# Design review: an antibody Fv against a clostridial DUF370 domain-containing protein

Target, a DUF370 domain-containing protein from Clostridia (possibly a single domain of it): MYVHLGGNVVVPDDEIIAVFNIDVKSSKDTSEFLRIAEEEGFIVKISDDNIKSFVITERNKKSIIYISPISSYTIIKRALKYSE

Starting Fv: VH: EVQLVESGGGLVQPGGSLRLSCAASGFNIEYNDIHWVRQAPGKGLEWVAYINLLVDSIYYADSVKGRFTISADTSKNTAYLQMNSLRAEDTAVYYCARGPLRDEPSRHYLAYWGQGTLVTVSS VL: DIQMTQSPSSLSASVGDRVTITCRASQSISSYLAWYQQKPGKAPKLLIYSASSLQSGVPSRFSGSRSGTDFTLTISSLQPEDFATYYCQQYNSYPRTFGQGTKVEIK

The two are predicted to dock like this:
Amino acid sequence: MYVHLGGNVVVPDDEIIAVFNIDVKSSKDTSEFLRIAEEEGFIVKISDDNIKSFVITERNKKSIIYISPISSYTIIKRALKYSE
Amino acid sequence: EVQLVESGGGLVQPGGSLRLSCAASGFNIEYNDIHWVRQAPGKGLEWVAYINLLVDSIYYADSVKGRFTISADTSKNTAYLQMNSLRAEDTAVYYCARGPLRDEPSRHYLAYWGQGTLVTVSS
Amino acid sequence: DIQMTQSPSSLSASVGDRVTITCRASQSISSYLAWYQQKPGKAPKLLIYSASSLQSGVPSRFSGSRSGTDFTLTISSLQPEDFATYYCQQYNSYPRTFGQGTKVEIK
């Protein structure tokens, strides 16, 4: 089933690999990961403002990292609700 | 609406310093990219620098590395270009610009541009 | 660095002419190529992104295409307001690089 990530973006729940609160971007390892992902074109930004999470997905061996205005808690609830 | 307003241009002697500002409105610079692009009089466009605070990424063109520093103040929603050791070839109109809002991969073309500010480096 | 070689550097054409401007990348940039229009005294304006996608509000007489590392901007019927300089730009990698520009003059 599909999980809404904000705006017009929905993803299949089985494609979600991990969900992080945006505040973890301040760690050195997370910051470097996001920088490399941006350089390689893997980041899709859903909103200009009020960013709360980033969501790692994989489909057909391709990774996409969504930058979402929806909290990581809410996304996890939505994903668990549908994956049962 | 997205707006970008450059300021701080002016006349400066070779070897001098100048700080340009890019005041943003309609979006939060903490989550978005800002680029500086310059154009010497009668010449083409040259990309100068890039900052993206969301992903903690900064890049410079080789022509300005070590002399220019890009930065941002999120509380003022403003990006800066500190230009040191200025040379005559740095004379240009300096534009700030940003990429599109959404849903494309993170490789950004420049969808929004400011009006530019003129920097003249001359004795 | 990826070099963008744009041609011609200038051209003169009449209203109604079909105008073609080309841009070649020194290595693969996929479709990460944009075209900008700049009128004298103004900031550049985005026309085309992703090699062929028309930006909102841009007249349909503008089109873009890609063949390998060769990219083309076409104006199907040149209008008086199309007097400008046109730039290609790759956005595949950093540093971002522009072509040297093509000045289009209306006869």
């Amino acid at each position: 089933m599909y999980v809404h990530l904000g705006g017009n973006v929905v993803v299949p729940d089985d494609e979600i690999i991990a969900v992080f609160n945006i505040d973890v971007k301040s760690s050195k390892d997370t910051s470097e990961f996001l920088r490399i992902a941006e350089e390689e074109g893997f980041i899709v930004k859903i909103s200009d403002d009020n960013i709360k999470s980033f969501v790692i997905t994989e489909r057909n061996k391709k990774s996409i990292i969504y930058i979402s205005p929806i909290s990581s808690y809410t996304i996890i609830k939505r994903a668990l609700k549908y994956s049962e | 609406e997205v707006q970008l307003v450059e300021s701080g241009g002016g006349l400066v002697q070779p070897g001098g310093s100048l700080r340009l500002s890019c005041a943003a409105s309609g979006f939060n610079i903490e989550y978005n990219d800002i680029h500086w692009v310059r154009q010497a009089p009668g010449k083409g466009l040259e990309w100068v620098a890039y900052i993206n605070l969301l992903v903690d990424s900064i890049y410079y063109a080789d022509s300005v590395k070590g002399r220019f520093t890009i930065s941002a103040d999120t509380s003022k929603n403003t990006a800066y270009l500190q230009m040191n050791s200025l040379r005559a070839e740095d004379t240009a109109v300096y534009y700030c610009a940003r990429g599109p809002l959404r849903d494309e991969p993170s490789r950004h073309y420049l969808a929004y541009w400011g009006q530019g500010t003129l920097v003249t480096v001359s004795s | 660095d990826i070099q963008m070689t744009q041609s011609p550097s200038s051209l003169s054409a009449s209203v109604g002419d079909r105008v073609t401007i080309t841009c070649r990348a020194s290595q693969s940039i996929s479709s990460y190529l944009a075209w900008y229009q700049q009128k004298p005294g103004k900031a550049p304006k985005l026309l085309i992104y992703s090699a062929s996608s028309l930006q909102s509000g841009v007249p349909s007489r503008f089109s873009g295409s890609r063949s390998g590392t060769d990219f083309t901007l076409t104006i199907s019927s040149l209008q008086p307001e199309d007097f400008a300089t046109y730039y290609c730009q790759q956005y595949n990698s950093y540093p971002r690089t522009f072509g040297q520009g093509t000045k289009v003059e209306i006869k």

The site combines a helical patch around target Leu34, Arg35, Glu38 and Glu39, a strand from Ile43 to Lys45, and a loop carrying Asp48, Asp49 and Ile51. The Fv meets it through its three heavy-chain CDR loops. Numbering is sequential along each chain and follows no antibody scheme.

All structures and binding effects here are computed, not measured. Each step mutates the working design, the best so far, and only improvements carry forward.

## 1. Heavy-chain V55I

Heavy-chain Val55, in CDR-H2, rests against target Leu34, Arg35 and Glu38. With V55I in place, the binder is predicted to underperform the working design. The variant cannot be placed reliably, but there may be little room for extra bulk against the helix.

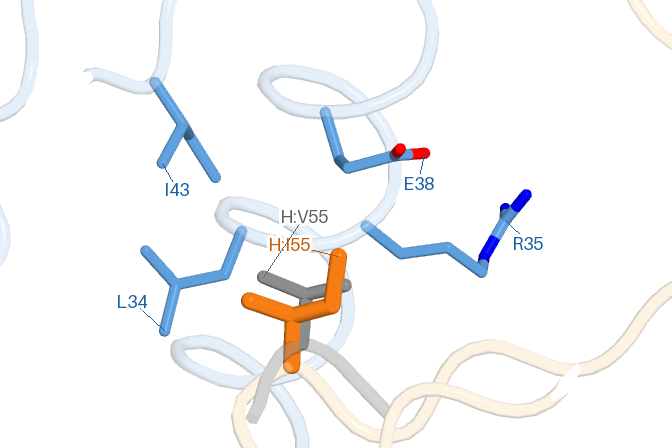
Heavy-chain V55I, with the old side chain gray, the new one orange, and target Leu34, Arg35, Glu38 and Ile43 blue. These views use one predicted model apiece and draw its polar contacts as dashes; a bond that most other predictions lack is treated as absent in the text.

## 2. Heavy-chain N52L+V55E

In CDR-H2, heavy-chain Asn52 grazes target Glu38, while Val55 lies against the same helix. With N52L+V55E, the modelled binder holds the target far less firmly. Its placement is uncertain. A carboxylate near target Leu34 and Glu38 is plausibly unfavorable, though either mutation could be responsible.

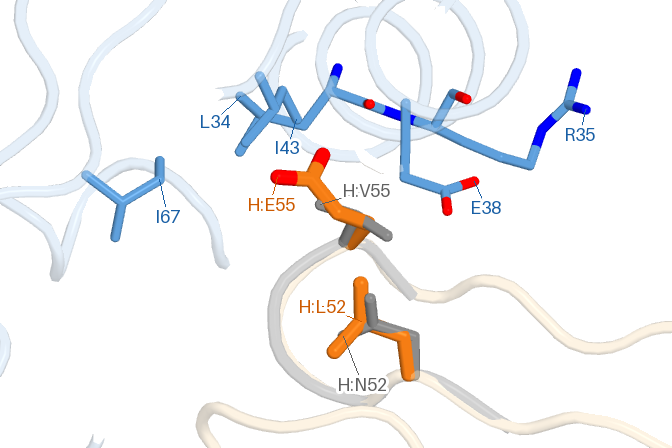
Heavy-chain N52L+V55E laid onto the earlier pose, with target Leu34, Arg35, Glu38, Ile43 and Ile67.

## 3. Heavy-chain P100Y

Heavy-chain Pro100, in CDR-H3, makes no consistent contact with the target. The computed result for P100Y is weaker binding. No dependable structure emerges and contacts do not explain the loss; proline may help shape the loop.

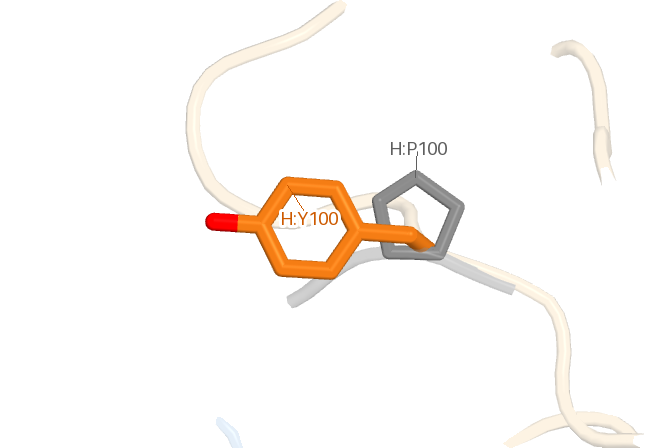
Heavy-chain P100Y, with no target residue near enough to draw.

## 4. Heavy-chain N32R

Heavy-chain Asn32, in CDR-H1, hydrogen-bonds to target Lys45 and the backbone of Asp48, against which it also sits. Computed against the working design, N32R is strongly negative for binding. The new contacts are unresolved, but arginine is probably too long here and would bring positive charge near target Lys45.

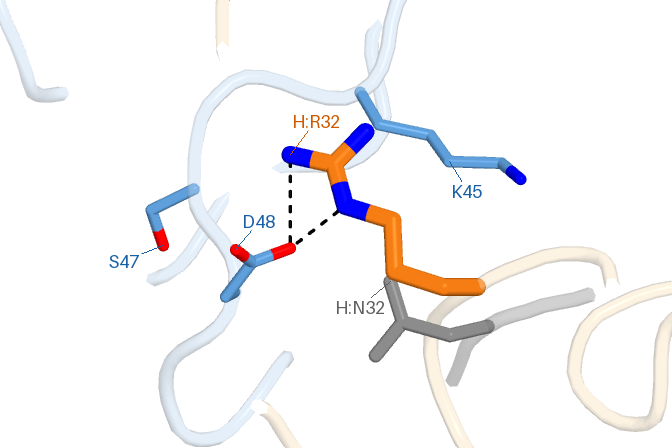
Heavy-chain N32R with target Lys45, Ser47 and Asp48.

## 5. Heavy-chain D33S

Heavy-chain Asp33, in CDR-H1, only brushes target Lys45. D33S is a predicted loss for binding. The resulting geometry is uncertain, but serine may give up a useful attraction to that lysine, since charges act without close contact.

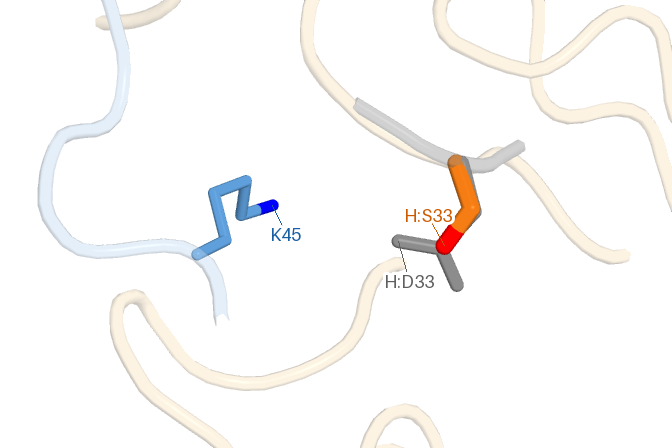
Heavy-chain D33S with target Lys45.

## 6. Heavy-chain Y31W

Heavy-chain Tyr31, in CDR-H1, leans on target Ile51. Following Y31W, the Fv is predicted to bind more strongly, and this becomes the working design.

Tryptophan keeps target Ile51, reaches Ile22, Lys25 and Asp49, and hydrogen-bonds to Lys45 through its own backbone. The larger ring likely helps by covering more surface. CDR-H3 contacts also change: heavy-chain Leu101 meets target Lys45, heavy-chain Pro105 meets target Phe42 and Ile64, and heavy-chain Asp103 loses its backbone hydrogen bond with target Lys45.

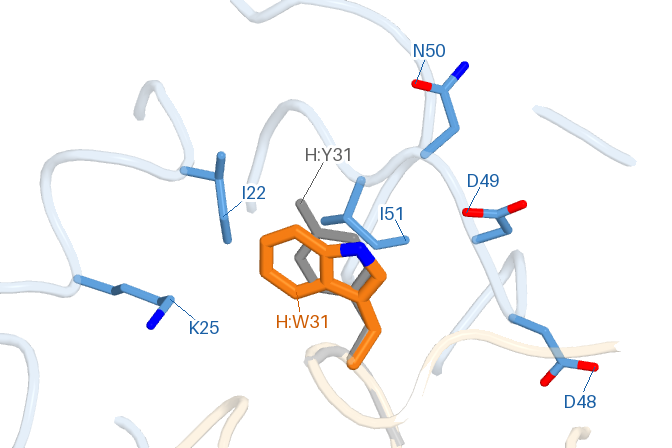
Heavy-chain Y31W with target Ile22, Lys25, Asp48, Asp49, Asn50 and Ile51.

## 7. Heavy-chain S106E

Heavy-chain Ser106, in CDR-H3, now only skims target Gly41 and Ile43. With S106E in place, the modelled binder appears to roughly match the working design, so serine stays. Glutamate makes the same faint contacts and apparently finds no partner for its charge.

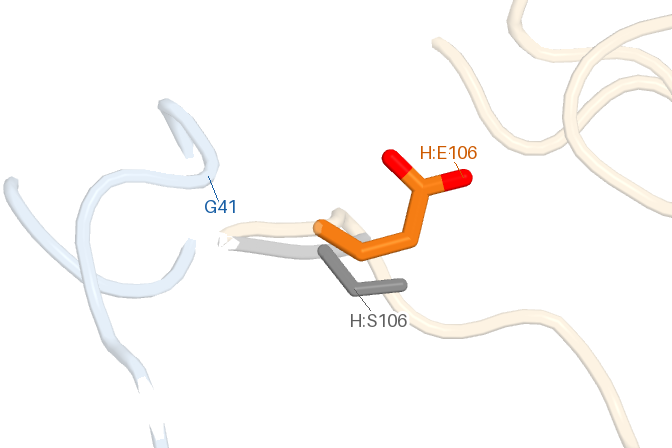
Heavy-chain S106E with target Gly41.

## 8. Heavy-chain Y50G

Heavy-chain Tyr50, in CDR-H2, hydrogen-bonds to target Glu38. With Y50G, the binder is expected to hold the target less firmly. Glycine makes no lasting contact, and heavy-chain Leu101 and Pro105 lose some packing, although Asp103 regains its backbone bond. The tyrosine may therefore also support CDR-H3.

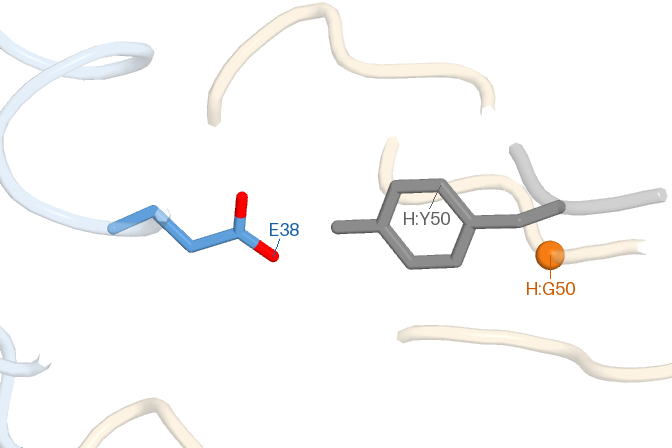
Heavy-chain Y50G with target Glu38.

## 9. Heavy-chain Y59V

Heavy-chain Tyr59, in CDR-H2, lies against target Glu39 and hydrogen-bonds to it. For Y59V, the computation gives weaker binding. Valine scarcely reaches the glutamate and has no hydroxyl, which probably accounts for the loss, though packing also shifts elsewhere.

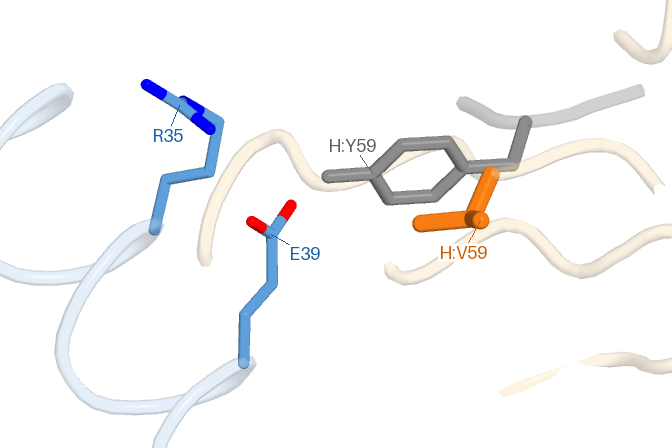
Heavy-chain Y59V with target Arg35 and Glu39.

## 10. Heavy-chain Y59E

The same heavy-chain Tyr59, partner to target Glu39, becomes glutamate. Computed against the working design, Y59E is negative for binding. Like charges now sit together where the hydrogen bond was. Both replacements suggest that this position needs a hydrogen-bond donor with reach.

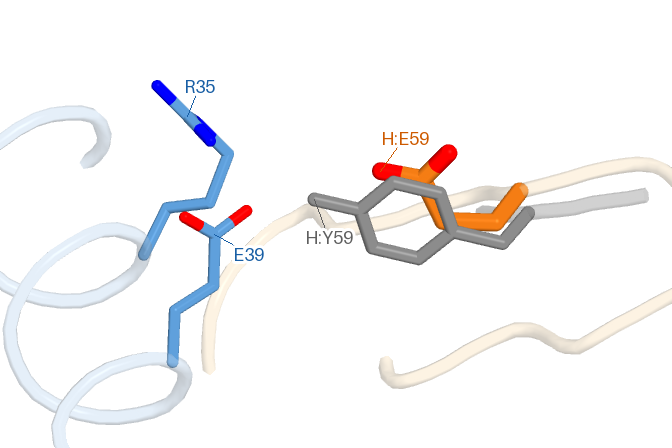
Heavy-chain Y59E with target Arg35 and Glu39.

## 11. Heavy-chain W31Y+R102G

Heavy-chain Trp31 covers target Ile22, Lys25, Asp49 and Ile51, while heavy-chain Arg102, in CDR-H3, lightly touches target Val44 and Lys45. W31Y+R102G is a large predicted loss for binding. No trustworthy pose results. The reversion undoes step 6 and glycine may loosen CDR-H3, but this step cannot separate their effects.

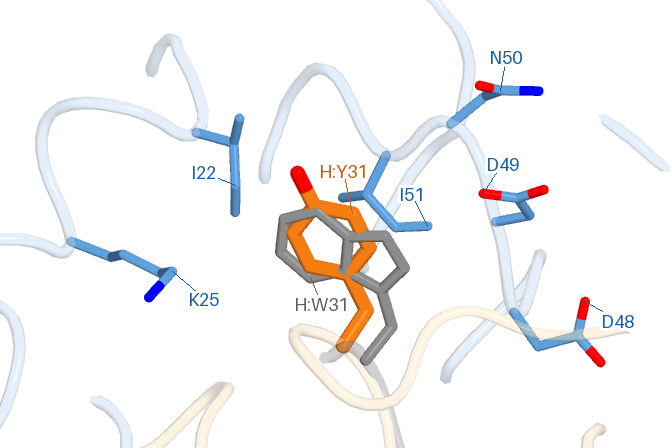
Heavy-chain W31Y with target Ile22, Lys25, Asp48, Asp49, Asn50 and Ile51.

## 12. Heavy-chain D103P

Heavy-chain Asp103, in CDR-H3, has marginal contact with target Val9 and Val44. Following D103P, the Fv is predicted to bind more weakly. Proline settles against target Ile46, but heavy-chain Leu101 loses target Lys45 and Ser47, and heavy-chain Phe27 loses target Asp48. Constraining the backbone seems to cost more than the new contact returns.

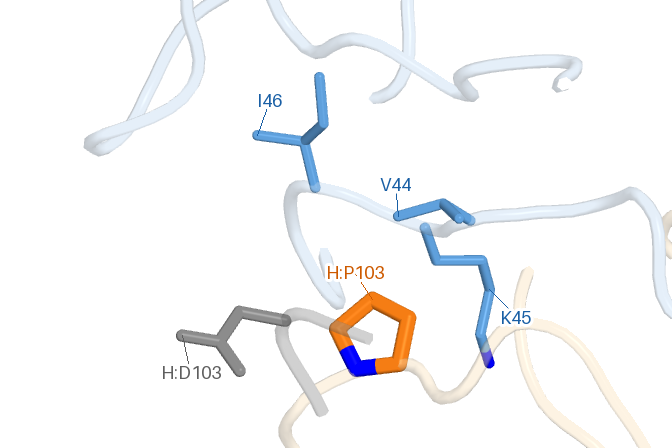
Heavy-chain D103P, the old binder laid onto the new pose, with target Val44, Lys45 and Ile46.

## 13. Heavy-chain S106G

Heavy-chain Ser106 still sits at the fringe of target Gly41 and Ile43. With S106G in place, the binder is predicted to outbind the working design, and the mutation is kept alongside Y31W.

Glycine forms a backbone-to-backbone hydrogen bond with target Gly41, and heavy-chain Asn32 gains packing against target Asp48. Since serine and glutamate perform alike, the benefit probably comes from having no side chain, which frees the backbone to approach the target.

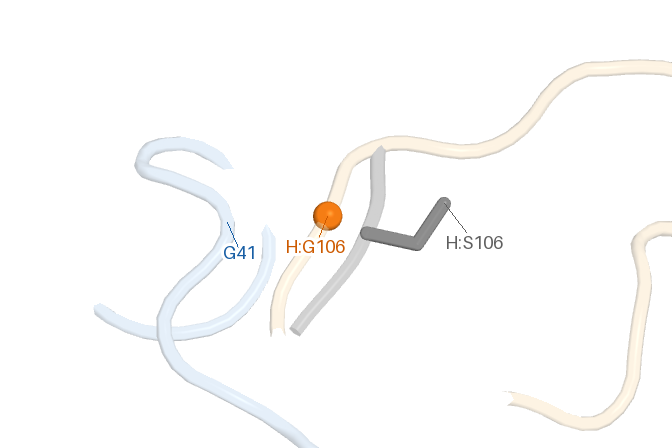
Heavy-chain S106G with target Gly41.

## 14. Heavy-chain D33Q

Heavy-chain Asp33, just within reach of target Lys45, becomes glutamine. With D33Q, the modelled binder holds the target far less firmly. Its contacts cannot be assigned with confidence. Like serine, glutamine removes the negative charge, and its greater length may add crowding.

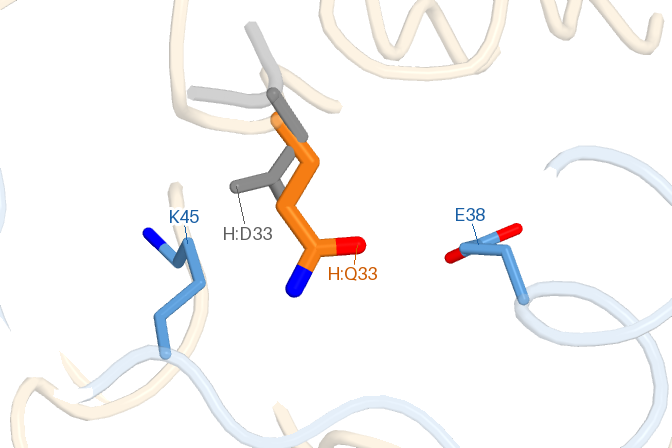
Heavy-chain D33Q with target Glu38 and Lys45.

## 15. Heavy-chain R102P

Heavy-chain Arg102 makes glancing contact with target Val44 and Lys45. The computed result for R102P is weaker binding. Proline keeps those contacts, while heavy-chain Asn32 loses its packing against target Asp48. The local contacts explain little; proline may restrict the loop beside the target strand.

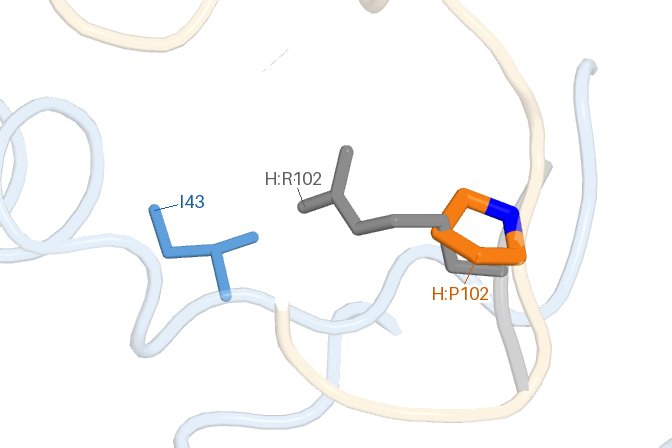
Heavy-chain R102P with target Ile43.

## 16. Heavy-chain S57V+R107H

Heavy-chain Ser57, in CDR-H2, rests on target Arg35. Heavy-chain Arg107, in CDR-H3, forms a salt bridge with target Glu40 and hydrogen-bonds to the Glu39 backbone. Computed against the working design, S57V+R107H is negative for binding.

Valine keeps the contact with target Arg35, but heavy-chain Val55 loses it. Histidine, shorter and mostly neutral, only grazes target Glu38 through Gly41. Either change could contribute.

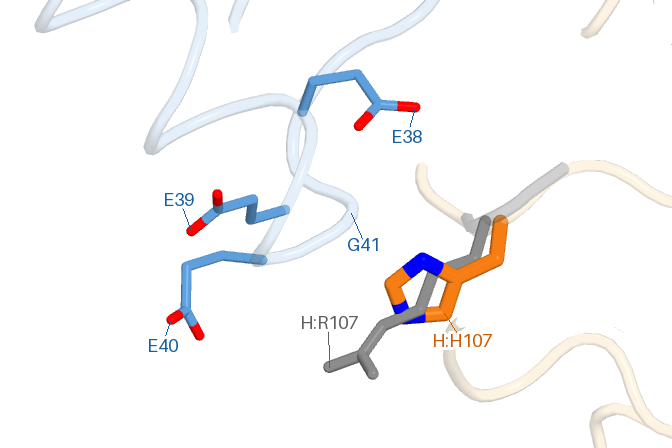
Heavy-chain R107H with target Glu38, Glu39, Glu40 and Gly41.

## 17. Heavy-chain W31Y+R107K

Heavy-chain Trp31 spans target Ile22, Lys25, Asp49 and Ile51, and heavy-chain Arg107 engages target Glu39 and Glu40. W31Y+R107K is a predicted gain for binding, and both mutations enter the working design.

Tyrosine retains only target Ile51, while heavy-chain Leu54 picks up target Lys25 and heavy-chain Arg98 comes near the like-charged target Lys45. The new lysine keeps the hydrogen bond to the target Glu39 backbone and lies along Glu40 and Gly41, without the salt bridge. Its flexible chain may fit better beside heavy-chain Gly106, but neither mutation is tested alone in this background, and the contacts do not clearly explain the gain.

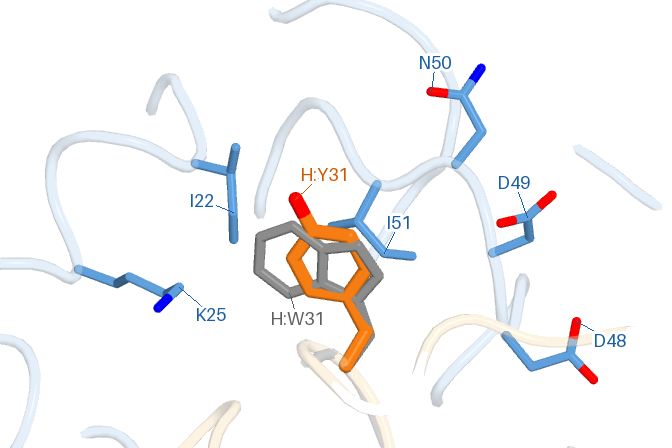
Heavy-chain W31Y with target Ile22, Lys25, Asp48, Asp49, Asn50 and Ile51.

## 18. Heavy-chain R98L

Heavy-chain Arg98, in CDR-H3, forms a salt bridge with target Asp48 while sitting near Lys45. Following R98L, the Fv is predicted to bind more weakly. Leucine has no stable target contact, and heavy-chain Phe27 and Asn28 lose their hold on the target's Asp48–Asp49 loop. The salt bridge likely anchors this region, outweighing any repulsion from the lysine.

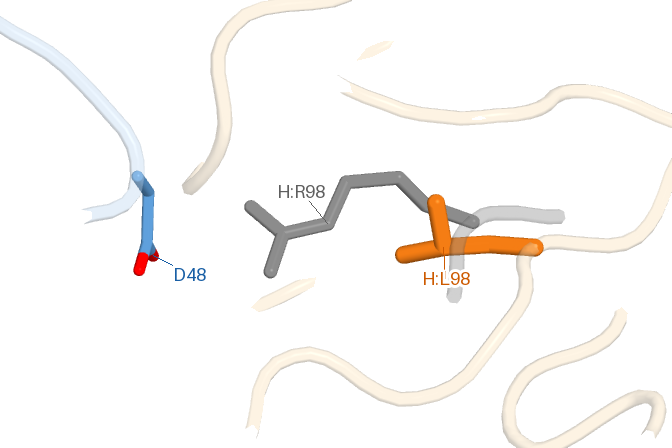
Heavy-chain R98L with target Asp48.

## The resulting design and what the target wants

The best design comes from step 17: VH: EVQLVESGGGLVQPGGSLRLSCAASGFNIEYNDIHWVRQAPGKGLEWVAYINLLVDSIYYADSVKGRFTISADTSKNTAYLQMNSLRAEDTAVYYCARGPLRDEPGKHYLAYWGQGTLVTVSS VL: DIQMTQSPSSLSASVGDRVTITCRASQSISSYLAWYQQKPGKAPKLLIYSASSLQSGVPSRFSGSRSGTDFTLTISSLQPEDFATYYCQQYNSYPRTFGQGTKVEIK

With heavy-chain position 31 back to tyrosine, it differs from the start only by heavy-chain S106G+R107K. Its predicted binding is far better than the starting Fv's, and the interface is modelled with moderate confidence.

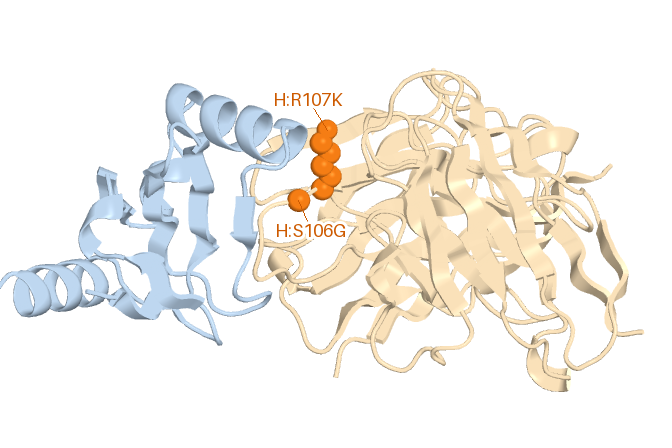
The final complex, target pale blue and binder pale orange, with the heavy-chain S106G+R107K changes as orange spheres.

At the target's Lys45 and Asp48, the predictions favor a specific polar set on the heavy chain: a compact amide at 32, a short acid at 33 and arginine at 98. Heavy-chain position 31 suits an aromatic ring over target Ile51, with tryptophan ahead in the starting background and tyrosine present in the best design.

Along the target helix, they favor a small hydrophobic valine at heavy-chain 55 and tyrosines at 50 and 59, able to donate hydrogen bonds to target Glu38 and Glu39. In the final model, heavy-chain His108 supplies the bond to Glu38.

In CDR-H3, heavy-chain Leu101 and Pro105 provide packing around the target strand, and Arg102 hydrogen-bonds to its backbone. The predictions favor glycine at heavy-chain 106 and, less certainly, lysine at 107. They disfavor added bulk at heavy-chain 32 or 55, acids facing the target's helical glutamates, replacing heavy-chain Pro100 with tyrosine, and new prolines at 102 or 103.